# Shaping a minibinder for a Kribbella SMI1/KNR4 protein

A loop glutamine, offering hydrogen bonds and a side chain to lean on, marks this site on an SMI1/KNR4 family protein from Kribbella. Much of the surrounding surface is acidic.

Target sequence: MNDSTMDKVFDRLLSRGVSKSEFRGCSPQEIGEIKARQGVSAIPGEYLCYLQHIGRGAGSFQKGTDAYYPNVLDLKEAAEELLEENGSKIVLGPKSLVFEMHQGYEFAWFPDVETNRPAVNWYSEVSGDEIKEWPSLPAYLMYRLRGG

Starting binder, 80 residues: GEIEWVTLKNLKIIKEKLKPEFKEIVQEILEEFEGLEKVSVKHVKRKLKLLGKKRGIDPKVVKEQVELFEKLAKELAKLE

Folding the sequences together gives this model.
Amino acid sequence: MNDSTMDKVFDRLLSRGVSKSEFRGCSPQEIGEIKARQGVSAIPGEYLCYLQHIGRGAGSFQKGTDAYYPNVLDLKEAAEELLEENGSKIVLGPKSLVFEMHQGYEFAWFPDVETNRPAVNWYSEVSGDEIKEWPSLPAYLMYRLRGG
Amino acid sequence: GEIEWVTLKNLKIIKEKLKPEFKEIVQEILEEFEGLEKVSVKHVKRKLKLLGKKRGIDPKVVKEQVELFEKLAKELAKLE
Repeated sequence: MNDSTMDKVFDRLLSRGVSKSEFRGCSPQEIGEIKARQGVSAIPGEYLCYLQHIGRGAGSFQKGTDAYYPNVLDLKEAAEELLEENGSKIVLGPKSLVFEMHQGYEFAWFPDVETNRPAVNWYSEVSGDEIKEWPSLPAYLMYRLRGG
Repeated sequence: GEIEWVTLKNLKIIKEKLKPEFKEIVQEILEEFEGLEKVSVKHVKRKLKLLGKKRGIDPKVVKEQVELFEKLAKELAKLE
């Protein structure tokens, strides 16, 4: 779990019945759009790998969650709106990238995409400003796959 | 806070009351959520606002359709 890699994430998806033919990756142009719309100049290597292999979907994985292109383009704005609506003291910052939002009330983000292997932060309006953190994107995703 | 939900059954009903451009948005949500029971009211509102704006729809019409969605979601929830 703590030493998870994106290869292990993909293997877990395959073992749970997602076929390789259901992996839908982003093009370089689509990745560029994500950078521009999220206002960042870099994509962390593991997130780049994610985008290249499943950035547009992976079968039923993450059904009901906005994570994929093109929905991901708008998630930073959506997260900022949610934080403002809830009176949160959390500030995402200019180097943040919001890569996941579940049903408009939970979201996950990298606090600084210029970090070599950024942690994943998680917010839910249910629990408020007591955020959760995983040491990396693969650790977070393996956690998500363990629960479903 | 409490999360407000709309069932996919009720969302299908609401879709038919919306203007055509907003029916398309709700249909996309229904397809993305196929097999699930419900979606949050916040998610639907955000999609209506965002895609309405992107498609150049008059902000006043977007506001009216979002408010209609909210009203109908609340009314239908009372019948559950």

All structures and outcomes here are computed rather than measured, with each change judged from a predicted interface.

At the start, the binder's Trp5, Phe33, Ser40 and His43 gather around that glutamine, target Gln103, while its third helix presents Lys42, Arg46, Lys47 and Lys54 to the acids. Each design modifies the incumbent, the best binder so far. Residues belong to the binder unless marked as the target's.

## Around target Asp66 and Gln103

Would you expect Lys19 to Pro with Arg46 to Tyr to destabilise the complex?

Yes, it is likely destabilised, and the starting design stays. In the third helix, Arg46 forms a salt bridge with target Asp66 and rests against target Ala78 and Met101. Tyrosine replaces the bridge with a hydrogen bond and leaves the methionine. Loop position 19 makes no lasting contact, but proline could strain the binder's backbone, so either substitution may be responsible.

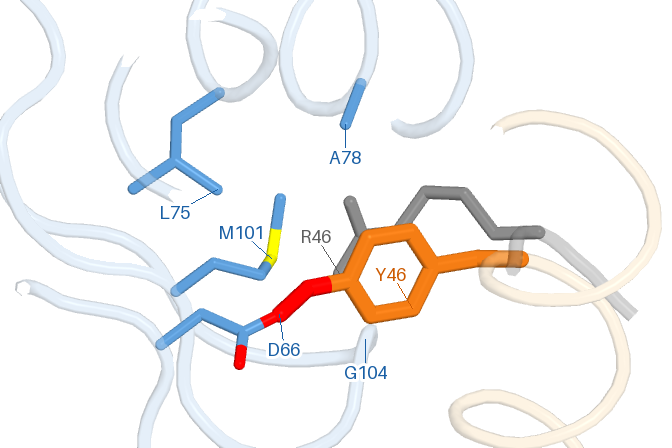
Arg46 to Tyr, with the old side chain gray, the new one orange, and target Asp66, Ala78 and Met101 blue. These views use one predicted model apiece and draw its polar contacts as dashes; the text goes by what most predictions agree on, which may be fewer bonds.

Does His43 to Glu with Lys74 to Glu favour or disfavour binding?

The pair is predicted to disfavour it. Glu43, in the third helix, still touches target Gln103 and adds a hydrogen bond to the backbone of target Gly104, but puts negative charge near target Asp66. Repulsion plausibly outweighs the new bond, although the charge reversal at position 74, off the interface, may also matter.

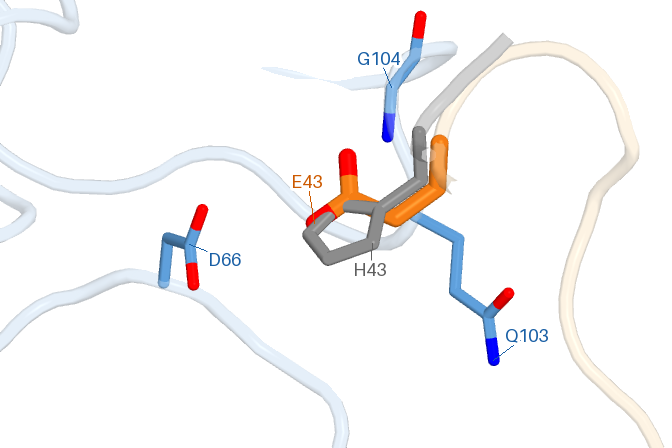
His43 to Glu beside target Asp66, Gln103 and Gly104.

You need a binder at least as good as the incumbent. Does Glu32 to Lys with His43 to Asn clear that bar?

No, it is predicted to fall short. In the second helix, Lys32 turns a like-charge encounter with target Asp66 into a salt bridge, while Asn43 touches target Gly104 as well as Gln103. However, Ile3 leaves target Tyr105 and Val126, so the local gains may cost packing elsewhere.

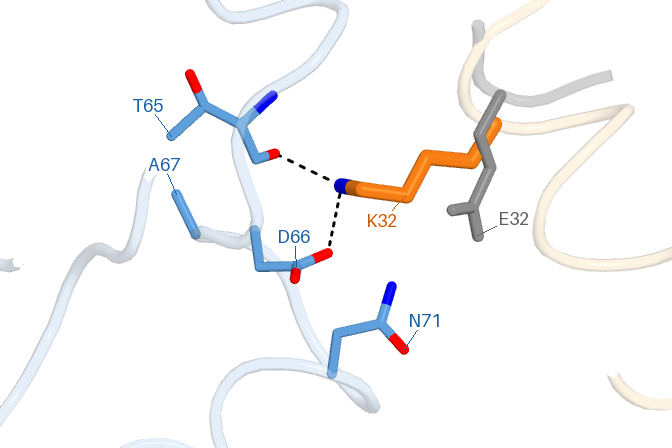
Glu32 to Lys near target Thr65, Asp66 and Asn71.

If we change Gly1 to Ala and Lys42 to Glu, do we lose affinity?

Yes, predicted affinity falls. Lys42 bridges target Glu85 and Glu125, whereas glutamate forfeits both bridges and sets its negative charge beside the former. That reversal is the likely cost, and a new contact between the terminal Ala1 and target Glu125 does not rescue the design.

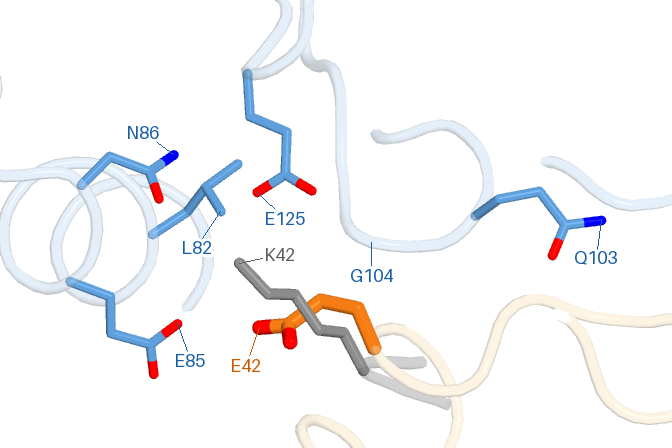
Lys42 to Glu among target Leu82, Glu85 and Glu125.

Should Glu32 to Leu with Glu34 to Gln destabilise the complex?

Yes, the modelled complex is less stable. Leu32 removes an acid near target Asp66 but only grazes that loop, and position 34 brushes target Lys63 either way. Meanwhile Arg46 trades target Asp66 for other acids, and Lys42 loses its bridge to target Glu85. These rearrangements may outweigh the relief from repulsion.

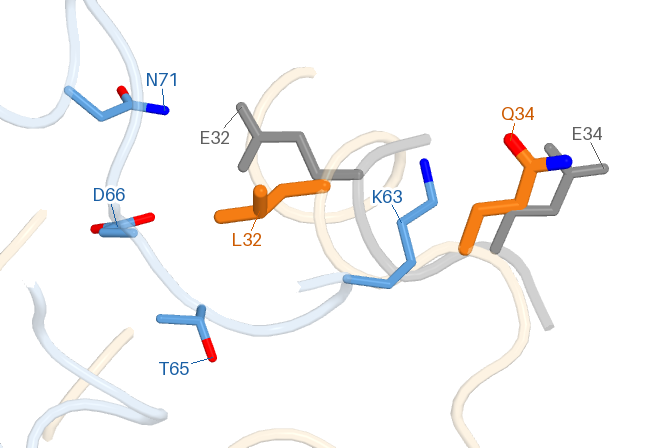
Glu32 to Leu and Glu34 to Gln near target Lys63, Thr65 and Asp66.

Is binding helped or hindered by Glu2 to Leu with Val39 to Phe?

It is hindered in the prediction. Position 2 has no lasting contact, and position 39, in the second strand, only skims target Gln103 with either side chain. Phe33 loses target Gln103 and Arg46 its bridge to target Asp66. The bulky ring may disturb its neighbours, but direct contacts do not explain the result.

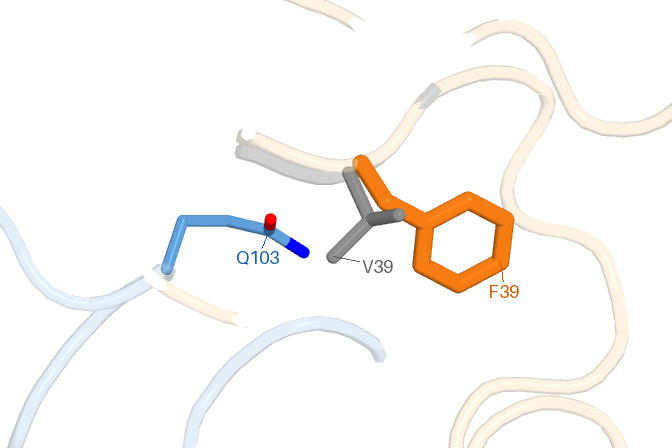
Val39 to Phe beside target Gln103.

## The second strand and the third helix

Does Ser40 to Gln with Arg46 to Asn at least match the incumbent?

No, it is predicted to fall far short, with no reliable placement on the target. Ser40, in the second strand, hydrogen-bonds to target Gln103 through both backbone and side chain. Glutamine may be too long for that arrangement, and Asn46 lacks the charge to bridge target Asp66.

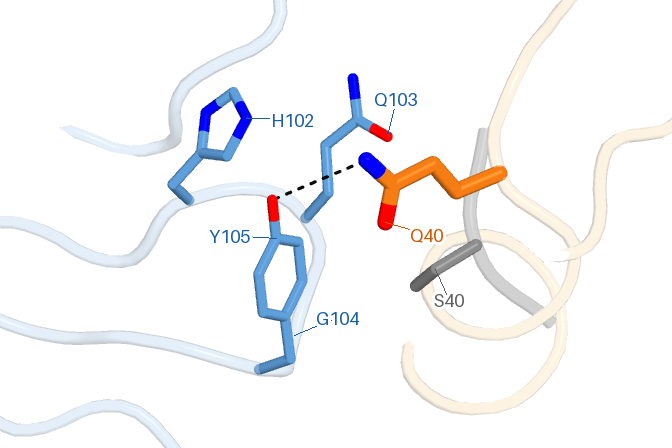
Ser40 to Gln by target Gln103, Gly104 and Tyr105.

Do we give up affinity by changing Lys47 to Asn and Leu50 to Arg?

Yes, expected affinity drops sharply, and the binder's position becomes uncertain. In the incumbent, Lys47 bridges target Asp66 and hydrogen-bonds to target Asn71, while Leu50 lies against target Asp74. A short neutral residue at 47 or a poorly fitting arginine at 50 could each unsettle the third helix.

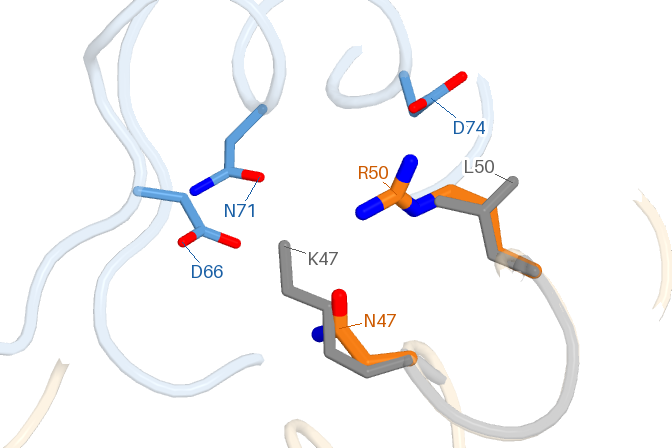
Lys47 to Asn and Leu50 to Arg, laid onto the incumbent's pose, with target Asp66, Asn71 and Asp74.

Would Lys38 to Thr with Ser40 to Asn make the complex less stable?

Yes, it is likely much less stable. Thr38 gives up only a glancing touch on target Gln103. Asn40 keeps its backbone hydrogen bond to that residue, but the bond from serine's hydroxyl to the target backbone disappears. This suggests that the small hydroxyl matters, though contacts along the third helix also change.

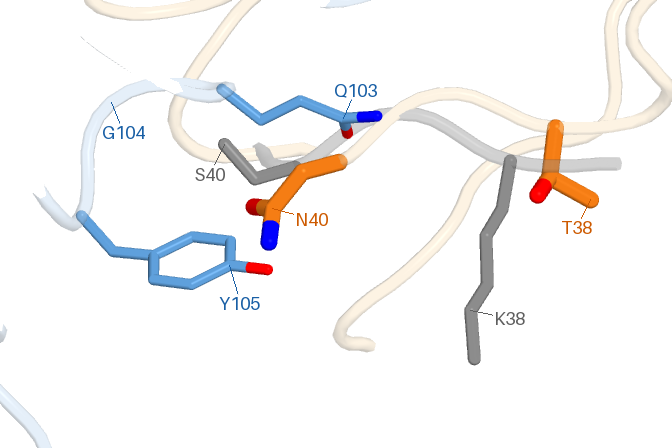
Ser40 to Asn and Lys38 to Thr near target Gln103, Gly104 and Tyr105.

Does Lys53 to Arg with Phe69 to His work for or against binding?

It is predicted to favour binding, and this design becomes the incumbent. Lys53, in the third helix, has no steady partner, whereas Arg53 bridges target Glu77 and Glu81. Arginine's broad charged group suits acids a helical turn apart and probably explains the gain. His69 stays off the interface, though its effect is not tested separately. Lys49 also gains a bridge to target Glu85.

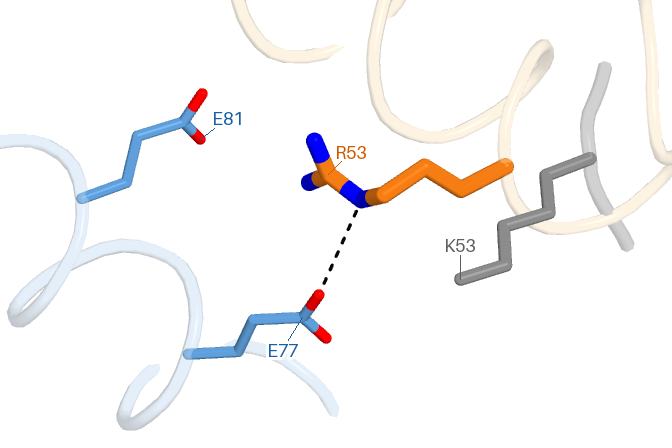
Lys53 to Arg facing target Glu77 and Glu81.

Is a design with His43 to Asn and Lys49 to Asn at least as good as this incumbent?

Yes, it is predicted to surpass it, and both substitutions carry forward. Asn43 keeps target Gln103 and adds contact with target Gly104, while Asn49 surrenders the bridge to target Glu85. A compact amide may fit the loop better. Yet Asn43 also appears in the losing design with Lys32, so any benefit depends on context or can be outweighed.

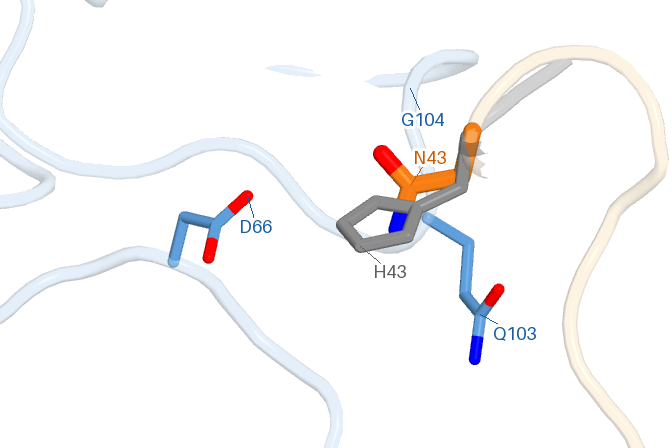
His43 to Asn beside target Asp66, Gln103 and Gly104.

## Along the target loop from Lys63 to Asp66

If we change Glu31 to Pro and Lys47 to Tyr, does affinity suffer?

Yes, computed affinity falls. Pro31 turns a faint contact with target Lys63 into a backbone hydrogen bond, but Tyr47 offers target Asp66 a hydrogen bond in place of a salt bridge. The lost charge may be the cost, as may proline in the second helix.

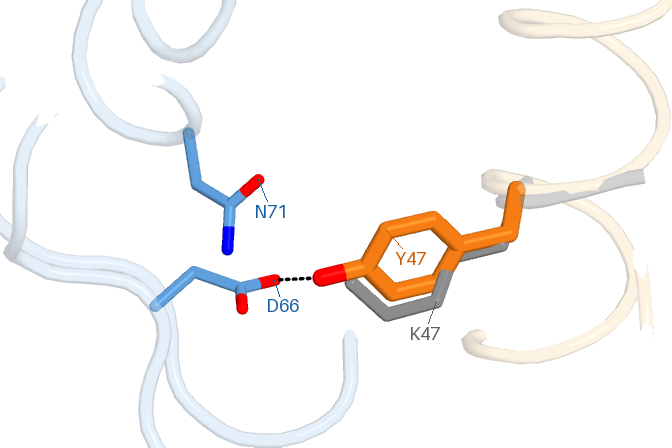
Lys47 to Tyr near target Asp66 and Asn71.

Would you expect Phe33 to Asn with Arg46 to Tyr to destabilise the complex?

No, it is likely stabilised, giving a new incumbent. Asn33 exchanges packing against target Gly64 and Gln103 for a hydrogen bond to the glutamine. Tyr46 swaps the bridge to target Asp66 for a hydrogen bond and covers target Ala78 and Gly104 as well as Met101. Asn43 also gains a bond between its backbone and that of target Gln103.

A ring tipped with a hydroxyl seems suited to a nonpolar patch edged by an acid. Still, the same tyrosine loses alongside Pro19 in the starting background, so it cannot take sole credit.

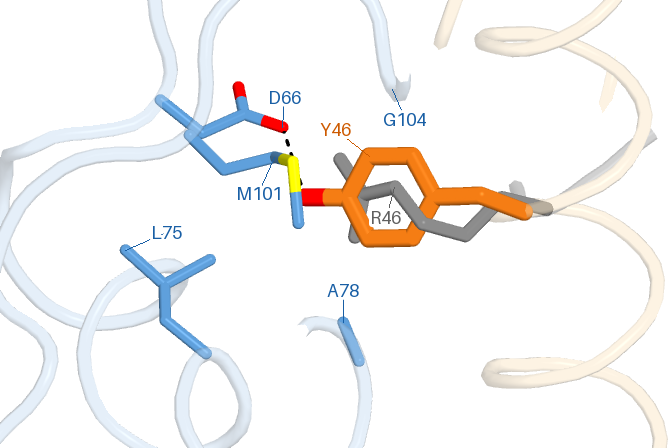
Arg46 to Tyr among target Asp66, Ala78, Met101 and Gly104.

## Between target Gln103 and the acidic helix

Does Val39 to Ile with Asn43 to Gln favour or disfavour binding?

It strongly disfavours predicted binding. Ile39 loses valine's contact with target Gln103, and Gln43 still touches that residue but loses the backbone bond. The binder shifts, taking Ile3 off target Tyr105 and Val126, and Trp5 off target Gln103. Each side chain grows by just one carbon, which suggests a tight fit here.

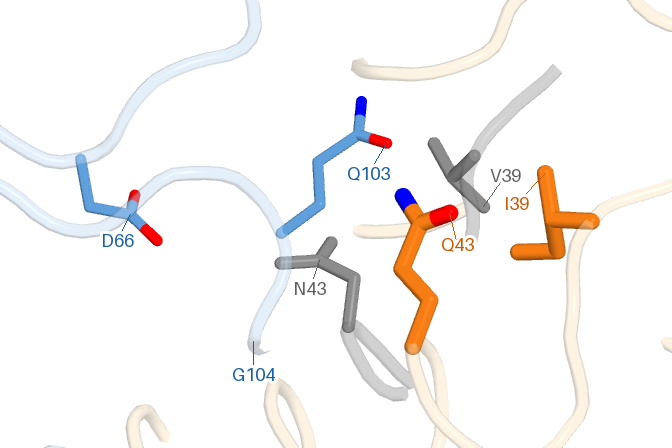
Asn43 to Gln and Val39 to Ile by target Asp66, Gln103 and Gly104.

With the incumbent as the bar, does Ser40 to Asp with Leu50 to Phe clear it?

No, the prediction puts it far below and yields no trustworthy pose. Aspartate cannot donate the hydrogen bond that serine gives the backbone of target Gln103, and phenylalanine may be too bulky where leucine meets target Asp74. Either could account for the loss.

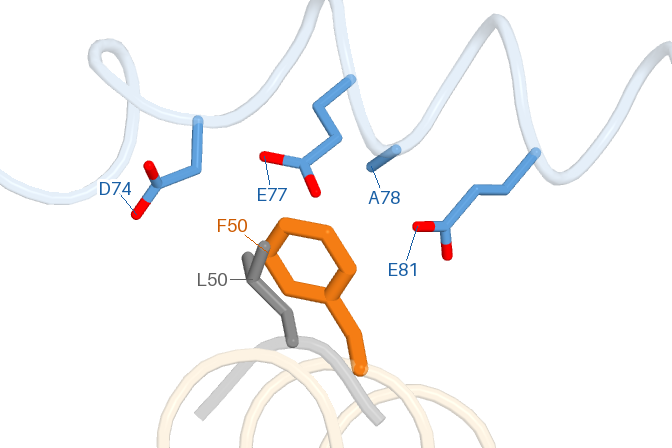
Leu50 to Phe near target Asp74, Glu77, Ala78 and Glu81.

Do Val39 to Glu and Lys54 to Arg together cost affinity?

Yes, modelled affinity falls steeply. Arg54 keeps lysine's bridge to target Asp74 and also reaches target Pro70 and Asn71, but Glu39 loses target Gln103. The binder moves, and contacts made by Ile3 and Trp5 break again. Gains along the helix may come at the expense of this packing.

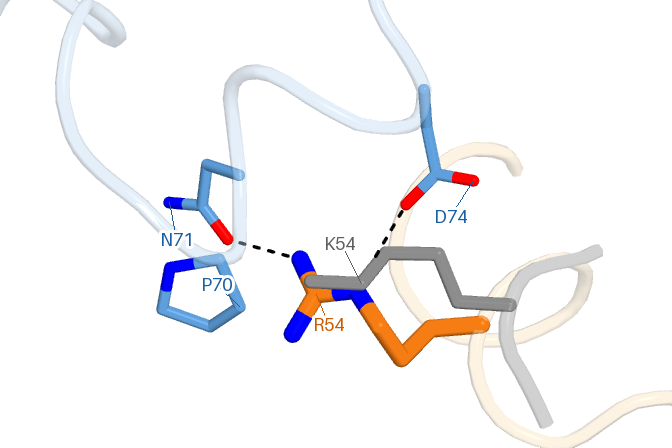
Lys54 to Arg, with the old binder laid onto the new pose, beside target Pro70, Asn71 and Asp74.

Is Asn43 to Leu with Leu50 to Tyr likely to destabilise the complex?

Yes, predicted stability drops greatly. Leu43 retains both the backbone bond and the packing with target Gln103, and Tyr50 adds a hydrogen bond to target Asp74. Ser40 loses contact with target Tyr105, but the contacts do not explain so large a decline.

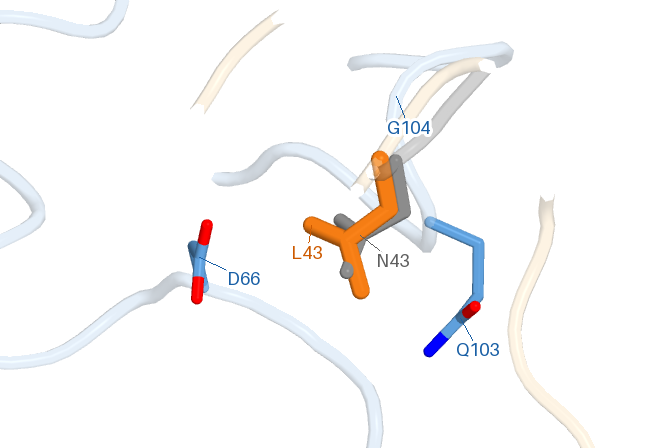
Asn43 to Leu beside target Asp66, Gln103 and Gly104.

Does Ser40 to Asp with Lys42 to Arg help or hinder binding?

It is predicted to hinder binding severely, leaving no dependable pose. Arginine preserves the charge with which Lys42 engages target Glu85 and Glu125. Suspicion therefore falls on Asp40, which removes the hydroxyl bonded to target Gln103, although neither substitution is isolated.

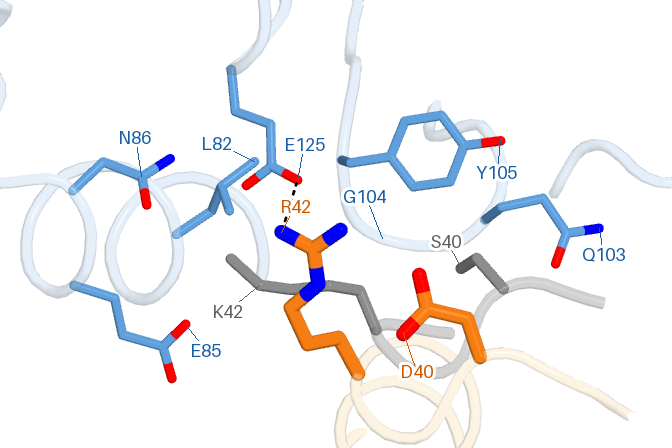
Lys42 to Arg and Ser40 to Asp among target Glu85, Gln103, Tyr105 and Glu125.

## The whole interface

The best design carries Phe33 to Asn, His43 to Asn, Arg46 to Tyr, Lys49 to Asn, Lys53 to Arg and Phe69 to His. It is predicted to bind far better than the start, and its interface is modelled with confidence.

Final sequence: GEIEWVTLKNLKIIKEKLKPEFKEIVQEILEENEGLEKVSVKNVKYKLNLLGRKRGIDPKVVKEQVELHEKLAKELAKLE

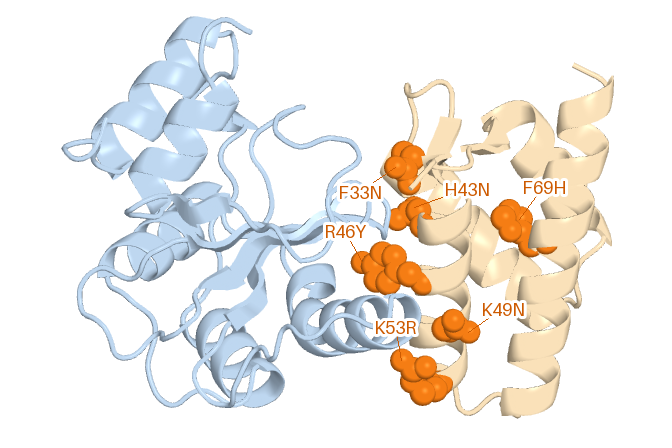
The final complex, with the target pale blue, the binder pale orange and side chains that differ from the start as orange spheres.

The predictions favour compact residues around target Gln103: Asn33, Val39, Ser40 and Asn43. Every design replacing Ser40 fares far worse, although each carries a second substitution. Beside these, Ile3 and Trp5 provide nonpolar packing against target Tyr105.

Along the third helix, they favour positive charge facing the acids: Lys42 at target Glu85 and Glu125, Lys47 at target Asp66, Arg53 at target Glu77 and Glu81, and Lys54 at target Asp74. Not every salt bridge is needed, since the best design has neutral Asn49 and, together with Asn33, an aromatic Tyr46 over target Ala78 and Met101.

With the caution that all substitutions come in pairs, the predictions argue against acids at 39, 40, 42 or 43, larger side chains at 39, 40 or 50, and glutamine or leucine at 43. They favour adding contacts along the acidic helix while preserving the close fit around target Gln103.